Scientist: This site mixes greasy side chains with exposed backbone groups and a few charges, so a binder has to cover nonpolar surface while satisfying the polar atoms it buries. The target is gamma-glutamylcyclotransferase from Thermococcus, possibly one domain of it.

Target sequence: MVMKIAVYSTLRKGKPLHGYLRDGKFLGEEWIEGYDLYVDVLPYAVKGKRRLKVEVYEVSRETFEEINHMEVNAGYKPVEVDTRFDRTILWKWGA

Starting minibinder: LKFGEEVELFRSKNLRIFMTPLSKSEMEVNGKKYLAFLLRIRVVERDSSGKIRVERYPIAVAVEDSSELVDKMRSLAKKHGPNLKKAFAIH

Predicted starting complex, target first:
Amino acid sequence: MVMKIAVYSTLRKGKPLHGYLRDGKFLGEEWIEGYDLYVDVLPYAVKGKRRLKVEVYEVSRETFEEINHMEVNAGYKPVEVDTRFDRTILWKWGA
Amino acid sequence: LKFGEEVELFRSKNLRIFMTPLSKSEMEVNGKKYLAFLLRIRVVERDSSGKIRVERYPIAVAVEDSSELVDKMRSLAKKHGPNLKKAFAIH
């Protein structure tokens, strides 16, 4: 069973934590609407009025659940976003 | 700052926190450039019975310049203590 995720910070290709996507298949890059990007400890996305450039990956359920556990534990929320790959999950800050 | 060399971030009676910088990457957000460091964190905690527990985990952190890394991580370790892991996400 595979899940599609959109990443925009340290999980991106060439970034420090990309290794968490070790079983993932790169599907493409895409601009999604409705998110602003800020930097504090790391880059993070907040629902807003701008566009956010993402890399979309197809990952195993096990990889998805590992990433989601870390994100939710840090206070981020998984949300569905529209991409040309349909049901894609992105982690955002806030409600 | 030397890659592979452990740096102490925080020390108290029952808690010590260390980092080891492993690598860095360039990252751009809204036209501004950052360095994203991969760090291995080591947390050493003594419980009320005197038993020592050690936890190790990777994190990433963004700074504008390499010279900022140690101070930024010491500040975060002091602020979050044993909960430092929860201050980091990976998206």

Colleague: The structures and the effects on binding all come from computational prediction, and none is measured. The binder sets its strands against the target's loops around P16 and V41, while its tail reaches target Y8 through L11 and E71.

Scientist: The first round is I90→A, in the binder's tail. How does it alter the interaction?

Colleague: The predicted interaction is enhanced, so the edit is kept. Isoleucine touches target L11, L17, Y20, I67 and M70. Alanine gives up Y20 and I67, and its backbone-to-backbone hydrogen bond is with target T10 instead of L11. A smaller side chain may let the tail settle more comfortably.

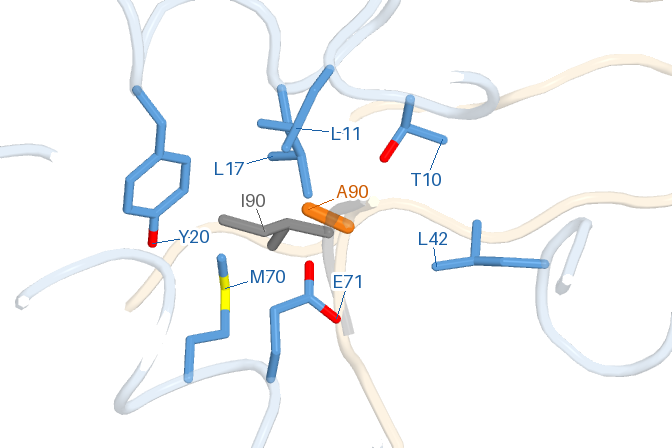
I90→A near target T10, L11, L17 and M70, with the old side chain gray, the new one orange and target residues blue. Each close-up shows one of several predicted models, with close polar atoms joined by dashes; the text follows the consensus of the predictions, so the two can differ.

Scientist: If we introduce Y34→L in the third strand, should we expect improvement?

Colleague: No, expect a decline, so tyrosine stays. Both residues lie against target V39, and the contacts alone don't explain the difference. Perhaps the broad ring covers that valine better.

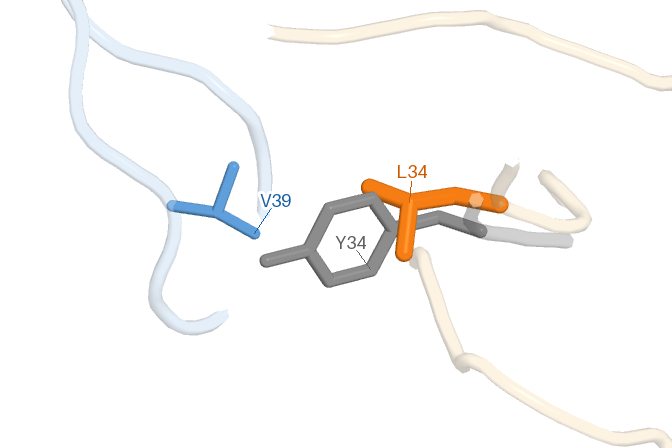
Y34→L beside target V39.

Scientist: Where does P58→D/A90→V stand relative to the running best?

Colleague: About level in the prediction, and it isn't adopted. In the binder's fourth strand, proline only grazes target L17 and Y20, and aspartate finds no steady partner. Valine retains alanine's packing with target L11, L17 and M70. It seems tolerable there, although the two edits could offset each other.

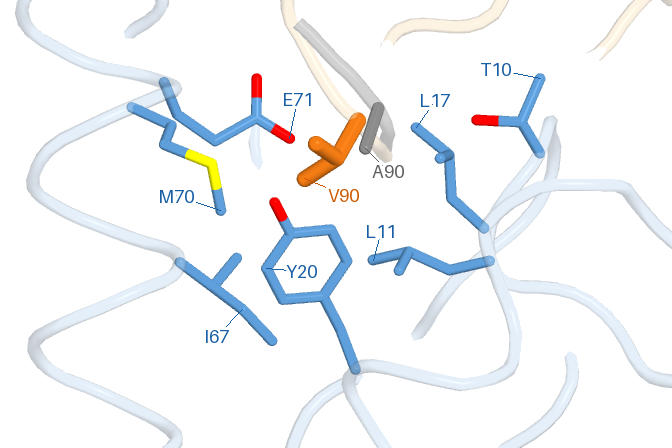
A90→V among target L11, L17, M70 and E71.

Scientist: What does A62→E, in the fourth strand, do to the interaction?

Colleague: The modelled interaction is greatly diminished, and the edit is dropped. Alanine's backbone hydrogen bonds to the backbone of target V41, whereas the glutamate variant cannot be placed with confidence. A long, charged side chain plausibly fits badly where two backbones meet so closely.

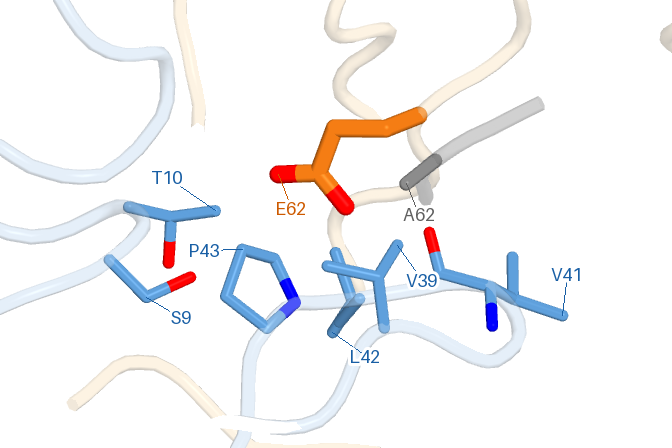
A62→E near target V39, V41, L42 and P43.

Scientist: Should A36→I/I59→T, in the third and fourth strands, improve the binder?

Colleague: Yes, improvement is expected, and both carry forward. Alanine at binder position 36 touches target P16, while isoleucine also reaches P43. Position 59 only brushes target L17 either way, and binder S25 loses its hydrogen bond to target G14. Bridging two nonpolar proline rings is an appealing explanation, but neither edit is tested alone.

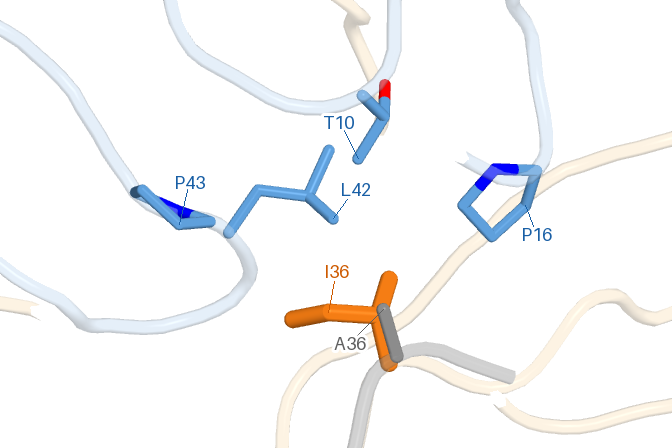
A36→I with target P16 and P43.

Scientist: How does F88→A/A89→V, in the tail, compare with the running best?

Colleague: It falls behind in the prediction and is set aside. Valine extends position 89's contacts from target Y76 to M70, E71 and A74, but alanine hardly reaches target V41, which phenylalanine covers. Binder A90 also loses its backbone pairing with target T10. The added packing apparently fails to make up for these losses.

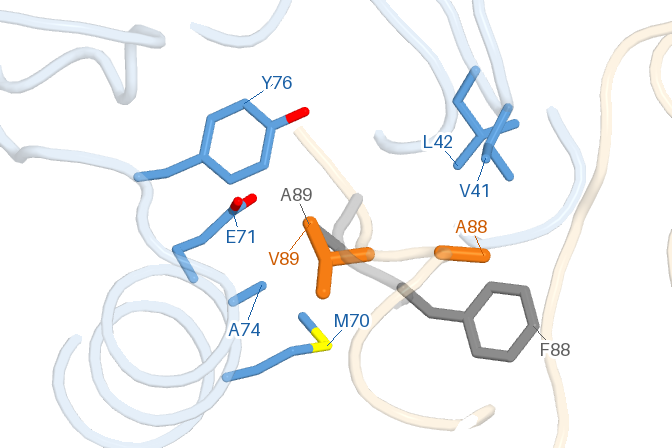
F88→A/A89→V near target V41, M70, E71, A74 and Y76.

Scientist: How does A60→M/A90→I, in the fourth strand and tail, change the interaction?

Colleague: It is predicted to be much weaker, so both alanines remain. Methionine keeps target T10 and P16 but trades L17 for K15 and L42. Isoleucine loses position 90's backbone hydrogen bonds to target S9, T10 and E71. The combined bulk may push the binder out of its seat, though the blame can't be divided.

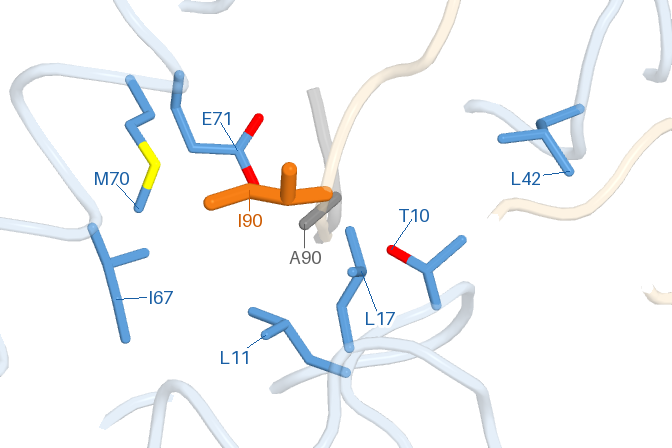
A60→M/A90→I, shown at position 90 with target T10, L11, L17, I67, M70 and E71.

Scientist: Would E45→Y, in the third strand, be an improvement?

Colleague: No, expect no meaningful change, and the running best stands. Neither residue makes steady contact with the target, so exchanging a charge for a ring presumably gives it nothing new to recognize.

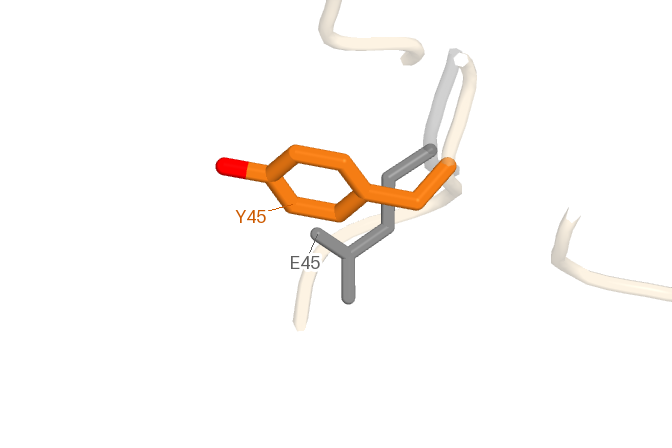
E45→Y, with no target residue close enough to draw.

Scientist: Where does A90→S land against the running best?

Colleague: Behind it, by prediction, so alanine stays. Serine still touches target L11, L17 and M70 and adds a side-chain hydrogen bond to E71, while binder I36 loses target P43. Putting a hydroxyl among greasy neighbors may cost more in shed water than the new bond repays.

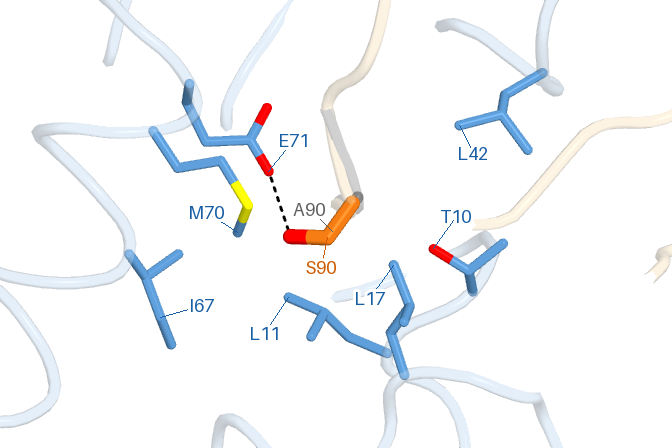
A90→S among target L11, L17, M70 and E71.

Scientist: What effect does F88→L/H91→R have at the end of the chain?

Colleague: The computed interaction is sharply diminished, and the pair is discarded. Histidine pairs its backbone with target Y8 and S9, nestles against Y8, Y44 and Y76, and hydrogen bonds to P43 and E71. Arginine manages only packing with L42 and Y76 and a backbone bond to E71. Leucine also loosens the contact with target V41, so either edit could contribute.

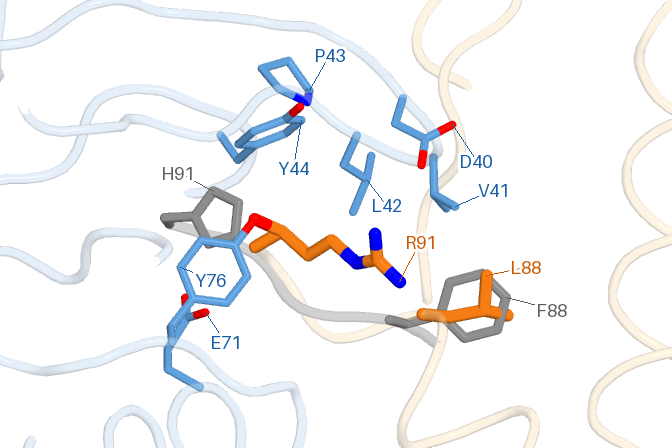
F88→L/H91→R near target V41, L42, E71 and Y76, with the old binder laid onto the new pose.

Scientist: Should we expect a gain from A60→V?

Colleague: No, a decline is expected, and it isn't kept. Valine has the same partners as alanine, target T10, P16 and L17, so no lost contact at that position explains it. Tight space would fit both this result and the methionine round.

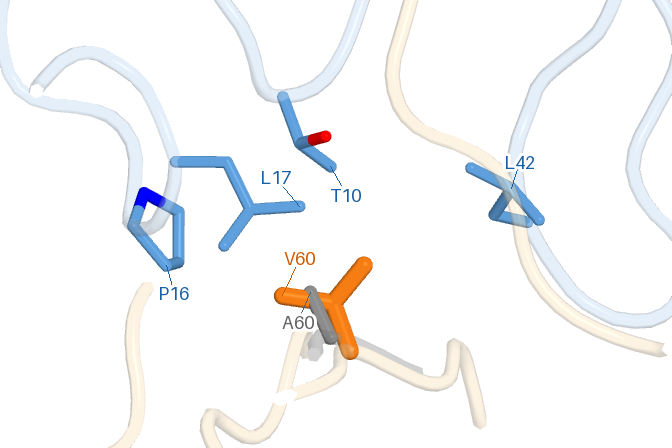
A60→V against target T10, P16 and L17.

Scientist: Where does L38→G, in the third strand, rank?

Colleague: Ahead in the prediction, making it the running best. Leucine rests on target P16, whereas glycine scarcely touches it. The contacts don't account for the gain, though removing bulk might ease the fit around that proline.

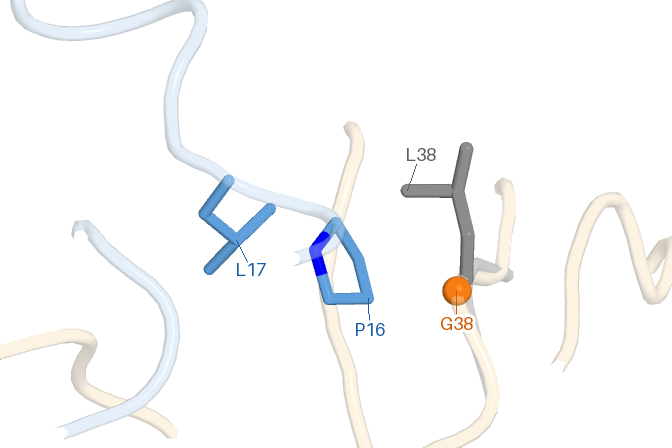
L38→G near target P16 and L17.

Scientist: How does S25→T/A87→V, in the second strand and tail, alter the interaction?

Colleague: The modelled interaction is enhanced, and both edits are kept. Threonine, like serine, only skims target G14, K15 and P16. Valine turns alanine's glancing contact with target V41 into real packing, while binder K86 leaves target N73. Better nonpolar cover for V41 is a plausible cause, but it isn't isolated.

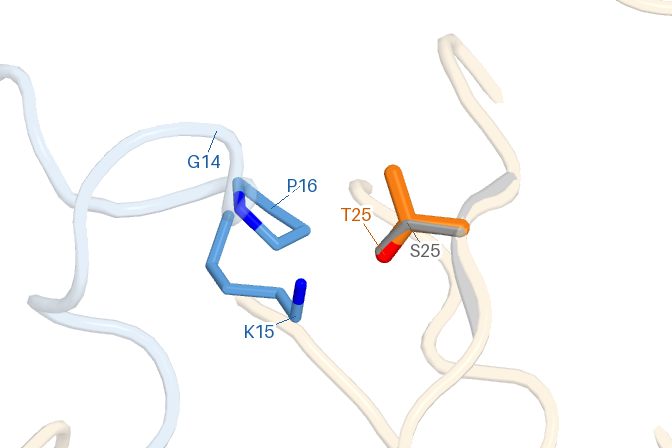
S25→T/A87→V, shown at position 25 beside target G14, K15 and P16.

Scientist: If we introduce Y34→E/L76→E, in the third strand and first helix, should the binder improve?

Colleague: No, expect a steep decline, so neither is adopted. Binder Y34 and L76 cover target V39 and V41, respectively, and with two glutamates no reliable binding arrangement emerges. Carboxylates are likely poor partners for those valines, especially with target D40 between them.

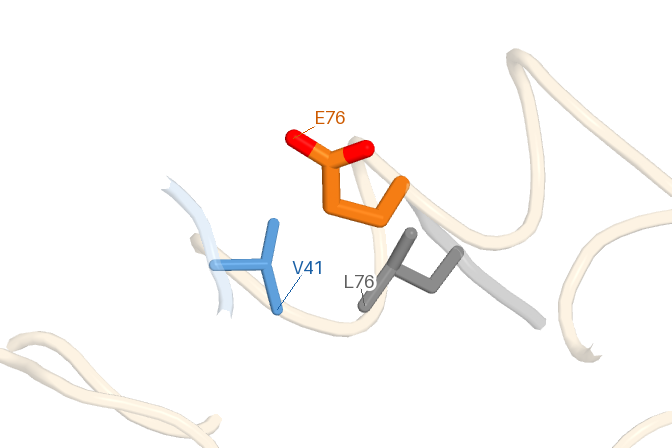
Y34→E/L76→E, shown at position 76 beside target V41.

Scientist: Where does F37→M, in the third strand, stand?

Colleague: Level with the running best in the prediction, so phenylalanine remains. Both residues only graze target P16, which suggests a minor role in recognition. Binder A89 loses contact with target E71 at no evident cost.

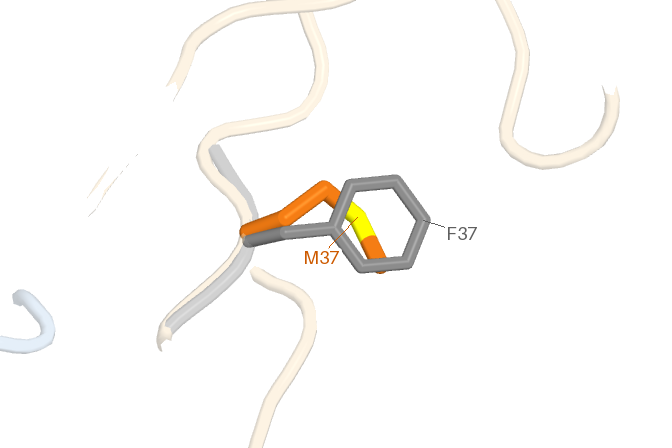
F37→M, with no target residue near enough to show.

Scientist: What does A62→Y do to the interaction?

Colleague: It greatly weakens the predicted interaction and is rejected. Tyrosine keeps the backbone bond to target V41, adds a hydrogen bond to S9, and touches T10, V39, L42 and P43. However, binder M27 and I36 both lose target P43, and binder N30 loses its bond to target R50. Taken with the glutamate result, this suggests that a large residue here disturbs the surrounding interface.

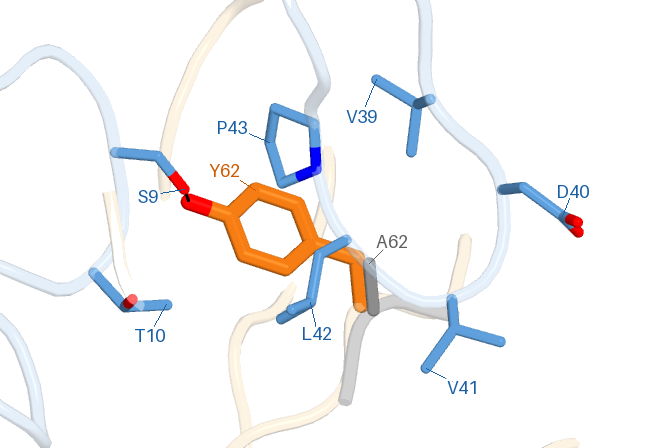
A62→Y among target S9, T10, V39, V41, L42 and P43.

Scientist: Should H91→E improve the binder?

Colleague: No, expect a decline, so histidine stays. Glutamate preserves the backbone pairing with target Y8 and S9 but loses the hydrogen bonds to P43 and E71. It also brings a negative charge close to target E71, and that repulsion probably contributes.

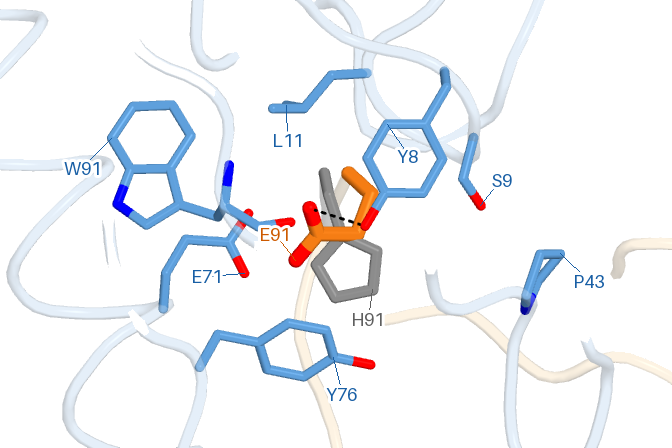
H91→E near target Y8, S9, P43, E71 and Y76.

Scientist: Which design comes out best overall?

Colleague: The one carrying S25→T/A36→I/L38→G/I59→T/A87→V/I90→A. It is predicted to bind far better than the start, with a confidently modelled interface.

Final sequence: LKFGEEVELFRSKNLRIFMTPLSKTEMEVNGKKYLIFGLRIRVVERDSSGKIRVERYPTAVAVEDSSELVDKMRSLAKKHGPNLKKVFAAH

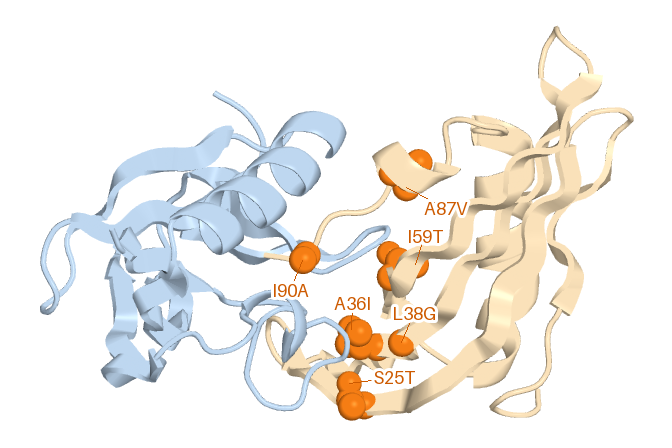
The final complex, with the target pale blue, the binder pale orange and side chains that differ from the start as orange spheres.

Scientist: So what does this target want from a binder?

Colleague: The predictions favor a tail that hydrogen bonds through its backbone to target Y8, S9 and T10. Histidine suits binder position 91, offering a ring to the target's tyrosines and a hydrogen bond to E71. Position 90 is best small and nonpolar, with alanine preferred over isoleucine or serine.

They also favor nonpolar cover for target V39 and V41, supplied in the best design by binder Y34, L76, V87 and F88. Around target P16, that design combines isoleucine at binder position 36 with glycine at 38. Binder positions 60 and 62 do best as alanine, with 62 pairing its backbone with target V41. The changes to avoid are added bulk at those two positions and negative charge against the target's valines or beside its E71.